The target is the antitoxin Xre/MbcA/ParS-like toxin-binding domain-containing protein from a Halomonas species.

Target sequence: MSISARKAVINSGEWLSAAQITELADPSASDPSAQPNRWKKKGQIFAIKHNGVNYYPGFALDSTAGYRPLKAVKEIIDIFKSTKGSWEMAFWFQSSNSWLGGLKPQNLLANDAQSVIFAARKEVEEIVHG

Starting nanobody, numbered sequentially along the chain: QVQLVESGGGLVQAGGSLRLSCAASGRTFRPYVMAWFRQAPGKEREFVAAVFLGSPIGYADSVKGRFTISRDNAKNTVFLQMNSLKPEDTAVYYCAAGLSPIGARNPDNVDYWGQGTQVTVSS

Here is the predicted structure of the unmutated complex.
Amino acid sequence: MSISARKAVINSGEWLSAAQITELADPSASDPSAQPNRWKKKGQIFAIKHNGVNYYPGFALDSTAGYRPLKAVKEIIDIFKSTKGSWEMAFWFQSSNSWLGGLKPQNLLANDAQSVIFAARKEVEEIVHG
Amino acid sequence: QVQLVESGGGLVQAGGSLRLSCAASGRTFRPYVMAWFRQAPGKEREFVAAVFLGSPIGYADSVKGRFTISRDNAKNTVFLQMNSLKPEDTAVYYCAAGLSPIGARNPDNVDYWGQGTQVTVSS
């Protein structure tokens, strides 16, 4: 993925370190990276790696449920698993999407997860058949 | 009501020092990246320095080695120690808070801005 596309992702939203997520969810945790790293290993969230550090998408976390990943994120990761790396997935989330009427997937994820899942399936269809 | 209030600006001779403070109130800022930006007349607002949990995470190249950002999380206060000041450092300095460490240099990622404090460096 190009340098300019990576800059667009960086500038598009809240990309949180594991320490930030721990502070938001449970400031008493003894290992700040423990929960986000576990979620990532289980495929419940994804991270972009920048200068050797993992950053997690704030738009994929549920602030009303202790900053745990939104349930739809696992399904979207599974949909993209063979076609997009983490940076390409991040770019998809911040891009205007025609299946969403020009809206960005990241802005609909919390309130209309099914539309975002549908758009993700259409994205993979276009890649496979294109 | 969330507020970021800067203080410590003023007029100083080239080569001198100033220490800026930013008092944050109205919510916890511990999970936030705190930053300083500055804006000279006729120029765009530019990044100066950022800190998370007391560790600096970046400086603008133009200030490296001269400016030090620090933070007191218990007091919800951020500081900018400015040494070896130059006339080119003349600007309004803004305290900023946002959640994106890797996007901290972009003012569009700032969630809260202070009102600014003027720093004027005379030759």

All structures and binding effects described here are computed, not measured.

## Round 1: P31V

P31V improves predicted affinity for the target. In the binder's CDR1, proline rests against target L24 and makes a backbone hydrogen bond to target Q20. Valine keeps both contacts and adds packing on target Q20 and E23, which plausibly explains the gain. Elsewhere, binder S100 gains a hydrogen bond to the backbone of target W15, while binder F52 loses target A19. This design becomes the baseline.

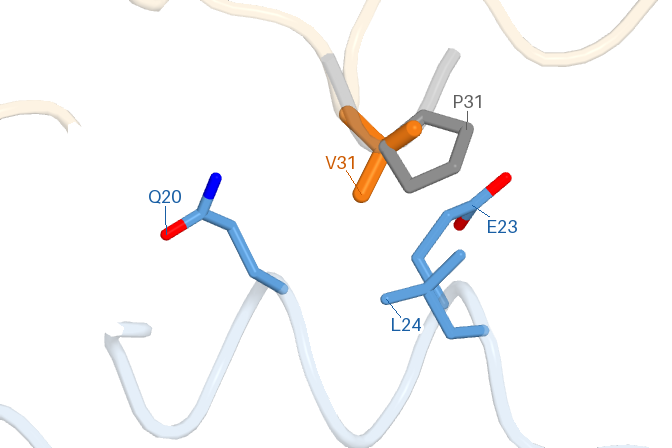
P31V beside target Q20, E23 and L24, with the old side chain gray, the new one orange and target residues blue. Throughout, dashed lines are the polar contacts of just the one model drawn; the text follows the consensus of the predictions, so the two can differ.

## Round 2: L99W

Swapping in L99W is expected to give a far weaker binder. This CDR3 leucine lies against target E14 and L16, with a backbone hydrogen bond to target Q20. The variant has no reliable pose, perhaps because the large ring fits poorly in these surroundings. The baseline stays.

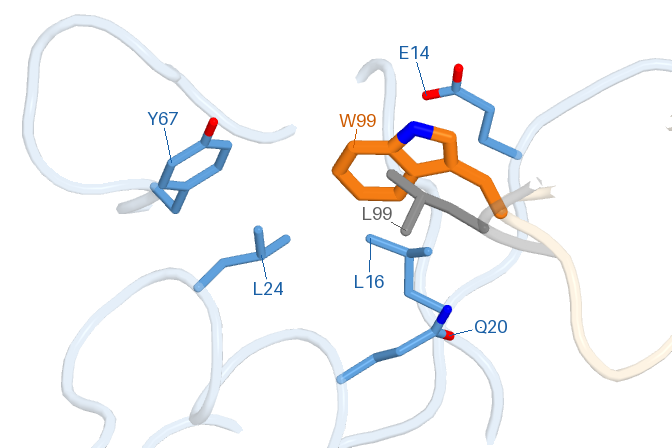
L99W with target E14, L16, Q20 and L24.

## Round 3: R30K

R30K keeps predicted affinity near the baseline. Arginine and lysine both pack against target E23 from CDR1 and form a salt bridge with it, suggesting that either long, positive side chain serves. The binder keeps R30.

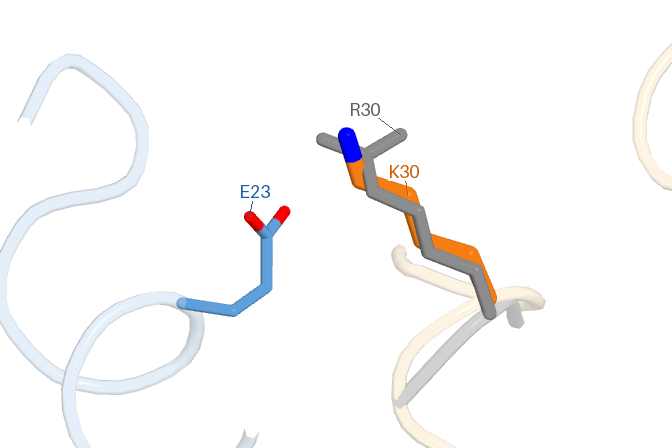
R30K beside target E23.

## Round 4: L99S

If the binder acquires L99S, the modelled complex is far less stable. No dependable pose emerges. Small, polar serine probably cannot replace leucine's packing on target E14 and L16, and the mutation is dropped.

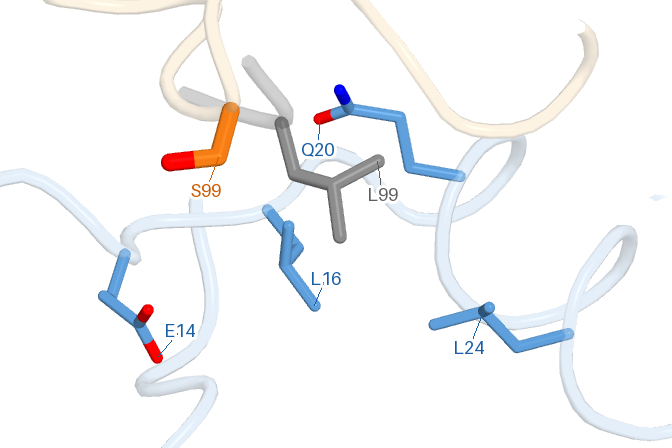
L99S with target E14, L16, Q20 and L24.

## Round 5: S100F

The predicted interface with S100F is much worse than the baseline's. This CDR3 serine sits against target E14 and hydrogen-bonds to the backbone of target W15. Phenylalanine adds bulk and has no hydroxyl, which may be why the variant cannot be placed with confidence. Serine stays.

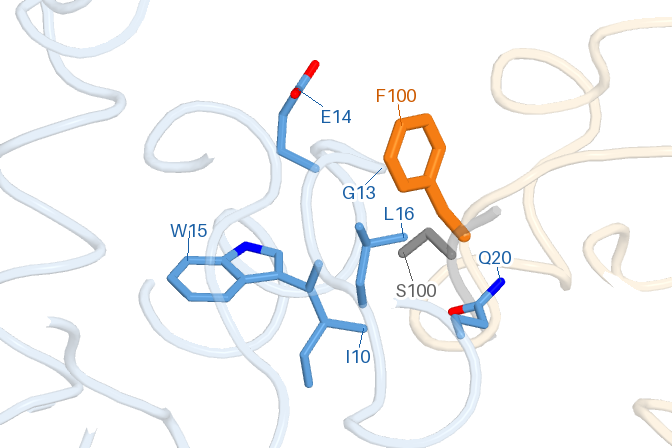
S100F near target G13, E14 and W15.

## Round 6: L99W and I102L

The form carrying L99W and I102L is predicted to perform far worse than the baseline. Binder I102, in CDR3, normally nestles among target I10, W15, H50 and Y55, but the variant's position is uncertain. L99W alone already does comparable harm, so this says little about I102L. Neither is kept.

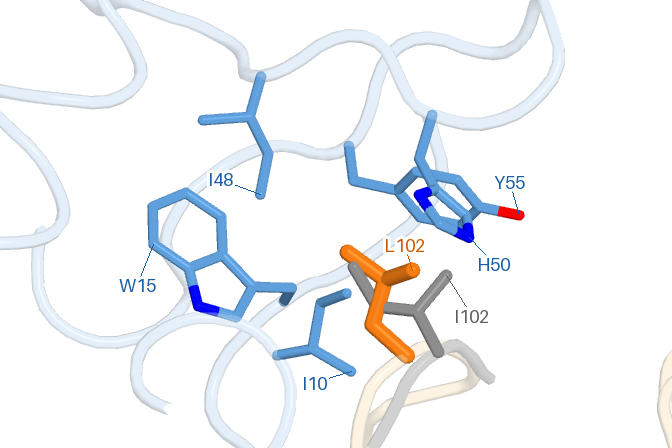
I102L among target I10, W15, H50 and Y55.

## Round 7: G103L

G103L sharply weakens predicted affinity. This CDR3 glycine only grazes target I10, and with leucine no convincing pose is found. A side chain here may crowd the interface or alter the loop's shape. The baseline is unchanged.

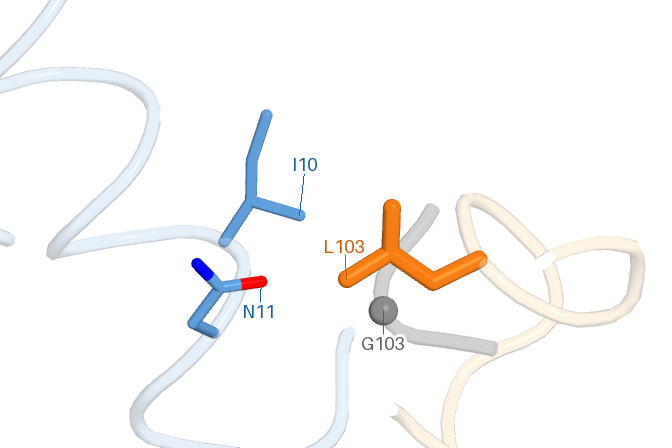
G103L near target I10 and N11.

## Round 8: T28Y

Swapping in T28Y is expected to leave a much weaker binder. The CDR1 threonine makes only glancing contact with target E23, and the tyrosine variant lacks a reliable pose. So marginal a contact does not explain the large loss. Threonine stays.

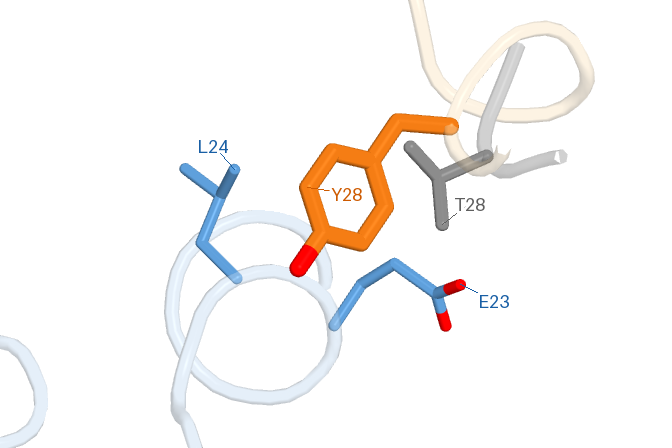
T28Y laid onto the earlier design's pose, near target E23 and L24.

## Round 9: F52L and L99W

Together, F52L and L99W raise predicted affinity above the baseline. In CDR2, leucine packs against target Q20 as phenylalanine does. Binder W99 keeps the contact with target L16 and the backbone bond to target Q20, but trades target E14 for L24, a more hydrophobic partner for its ring.

Elsewhere, binder L53 gains packing on target A19 and binder S100 on target G13, and binder D111 is no longer near the like-charged target E14. Binder V31 loses its packing on target Q20, and binder I102 loses target W15.

Only F52L separates this design from that of round 2, so the smaller residue appears to make tryptophan acceptable, although its effect alone is untested. Both mutations enter the baseline.

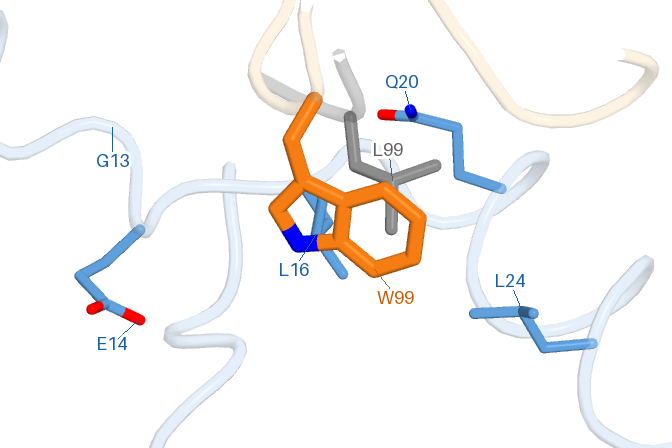
L99W with target E14, L16, Q20 and L24.

## Round 10: L52R and P101Q

With L52R and P101Q, the complex is predicted to be far less stable. Both original residues pack against target Q20, and the CDR3 proline also meets target Y55. The variant has no trustworthy pose. Added charge, lost loop rigidity or both could be responsible, and neither mutation is kept.

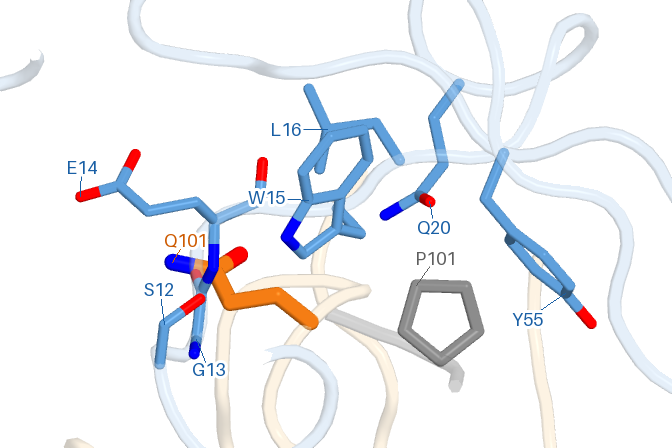
P101Q laid onto the earlier design's pose, near target W15, Q20 and Y55.

## Round 11: L53T

The modelled interface with L53T is worse than the baseline's. This CDR2 leucine covers target A19 and E23, whereas threonine makes no lasting contact. The shorter side chain probably lacks the reach, so leucine stays.

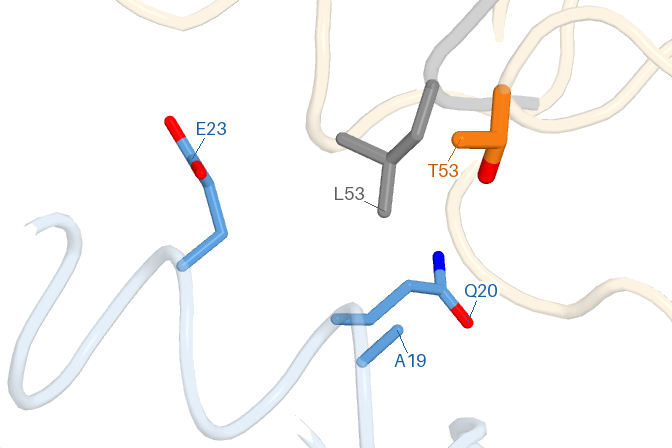
L53T beside target A19, Q20 and E23.

## Round 12: G103W

The G103W form is predicted to perform worse than the baseline. Tryptophan packs against target I10, which glycine only brushes, so the contacts do not explain the loss. Since leucine also does harm here, the loop may need glycine's small size or backbone freedom. Glycine stays.

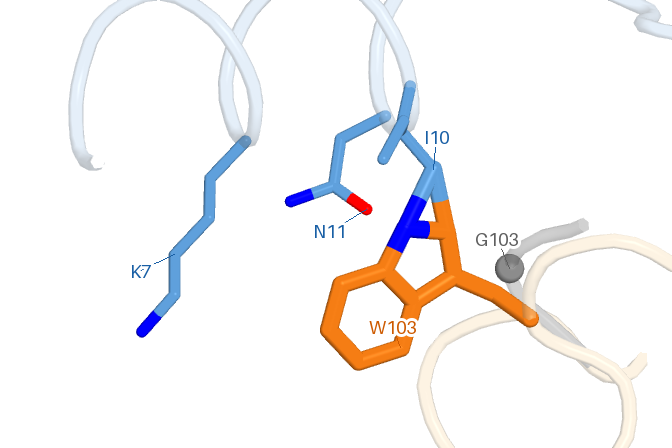
G103W near target K7, I10 and N11.

## Round 13: I102L, N106R and D111L

The CDR3 mutations I102L, N106R and D111L together improve predicted affinity. Binder L102 keeps target I10, H50 and Y55 and regains target W15, a largely nonpolar, aromatic patch suited to leucine. Binder R106 packs against target N11, replacing asparagine's hydrogen bond. Position 111 has no consistent target contact before or after.

Binder N109 also gains a hydrogen bond to the backbone of target N11, and binder V31 again packs against target Q20. No single mutation can be credited, and all three carry forward.

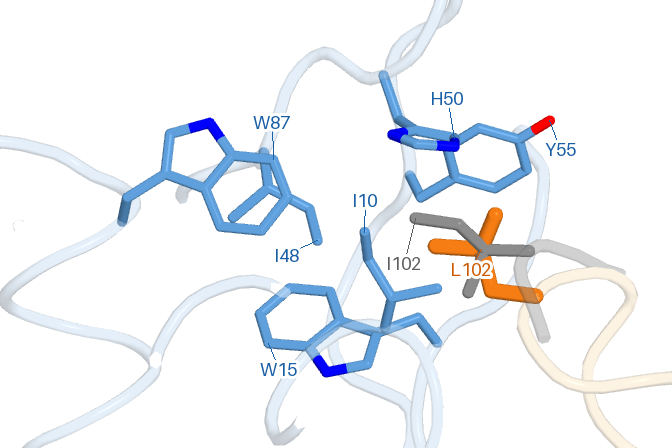
I102L among target I10, W15, H50 and Y55.

## Round 14: L102G and N109R

Swapping in L102G and N109R is expected to give a far weaker binder. No reliable pose remains. Glycine removes the side chain that meets target I10, W15, H50 and Y55, while arginine may disrupt the bond to the backbone of target N11. Their effects cannot be separated, and both are dropped.

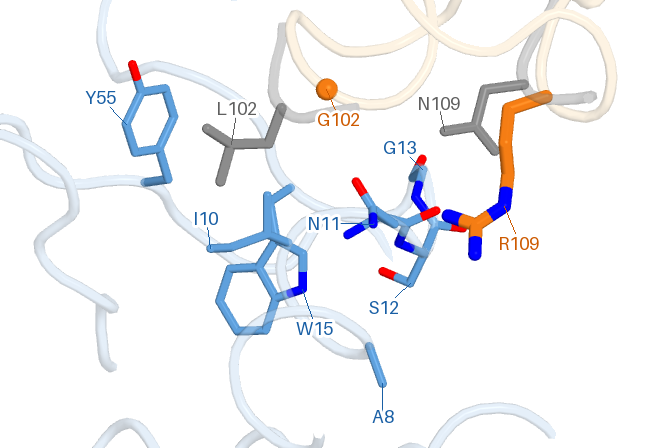
L102G and N109R laid onto the earlier design's pose, near target I10, N11, W15 and Y55.

## Round 15: P101L

P101L lowers predicted affinity far below the baseline. Proline rests on target Y55, while the leucine variant cannot be positioned reliably. Both variants that replace this proline fare badly, suggesting that its ring helps shape CDR3. Proline stays.

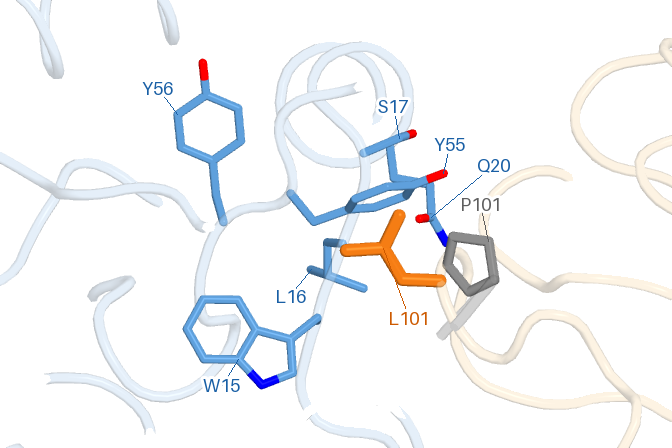
P101L laid onto the earlier design's pose, near target W15, Q20 and Y55.

## Round 16: R105D

If the binder acquires R105D, the modelled complex is more stable. Neither residue at this CDR3 position touches the target consistently, so direct contacts offer no explanation. Reversing the charge might favor the loop's bound shape. R105D joins the baseline.

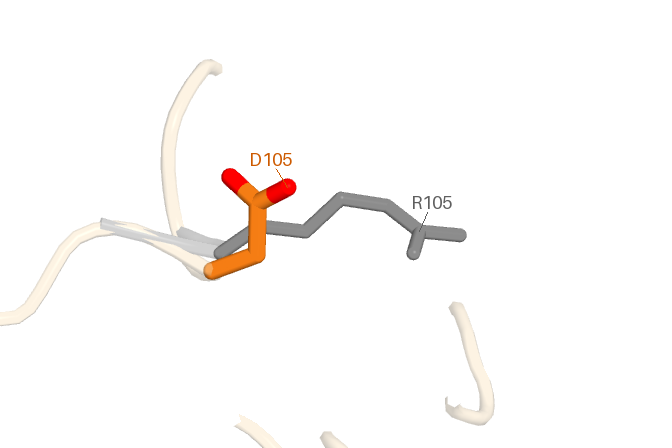
R105D, with no target residue close enough to be drawn.

## Round 17: R30Q and V33I

The predicted interface with R30Q and V33I, both in CDR1, is much worse than the baseline's. Glutamine still lies against target E23 but cannot form the salt bridge. Position 33 only skims target Q20 either way, and binder V31 loses its packing on that residue. Given that lysine is tolerated at position 30, the lost charge is a plausible cause, though V33I may contribute. Neither is kept.

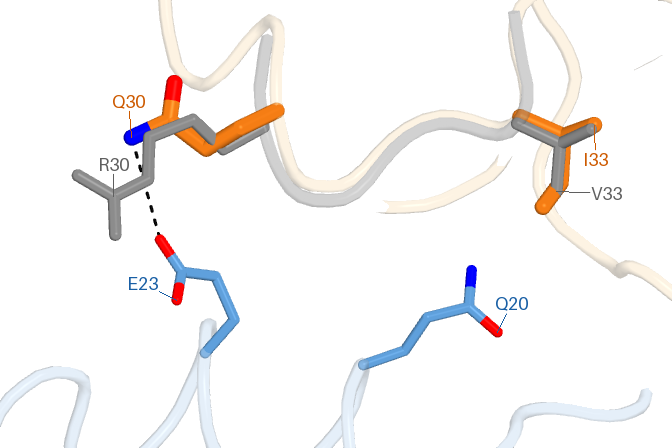
R30Q and V33I with target Q20 and E23.

## What the predictions favor

The best design comes from round 16 and is predicted to bind far better than the start. It carries P31V, F52L, L99W, I102L, R105D, N106R and D111L.

Final sequence: QVQLVESGGGLVQAGGSLRLSCAASGRTFRVYVMAWFRQAPGKEREFVAAVLLGSPIGYADSVKGRFTISRDNAKNTVFLQMNSLKPEDTAVYYCAAGWSPLGADRPDNVLYWGQGTQVTVSS

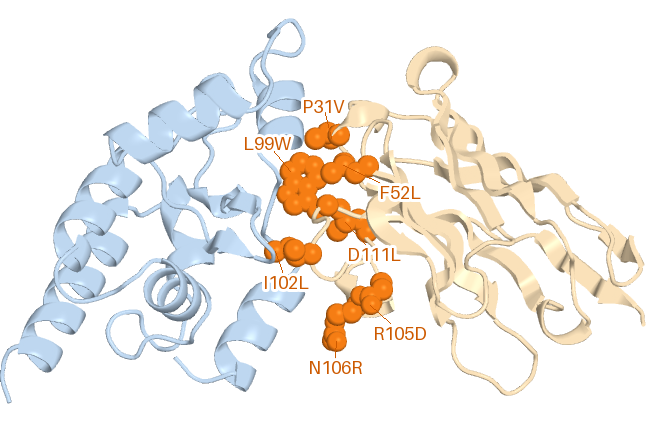
The whole final complex, with the target pale blue, the binder pale orange and side chains that differ from the start as orange spheres.

In CDR3, the predictions favor an aliphatic side chain such as leucine at position 102, set against target I10, W15, H50 and Y55. Around it they favor a small hydrogen-bonding serine at 100, proline at 101 and glycine at 103. Tryptophan at 99 covers target L16 and L24, but is favored only with leucine at binder position 52. Binder R106 and N109 engage target N11, although their separate contributions are unknown, and aspartate is preferred to arginine at 105.

In CDR1 and CDR2, the predictions favor a positive side chain at 30 to pair with target E23. Valine at 31 and leucines at 52 and 53 supply nonpolar packing along the target helix bearing A19, Q20 and L24.

The changes to avoid, by these predictions, are bulky residues at binder positions 28, 100 and 103, small polar ones at 53 and 99, and replacing the proline at 101. Removing the charge at 30 or the side chain at 102, or placing arginine at 52, also looks costly, though each is tested only alongside another mutation.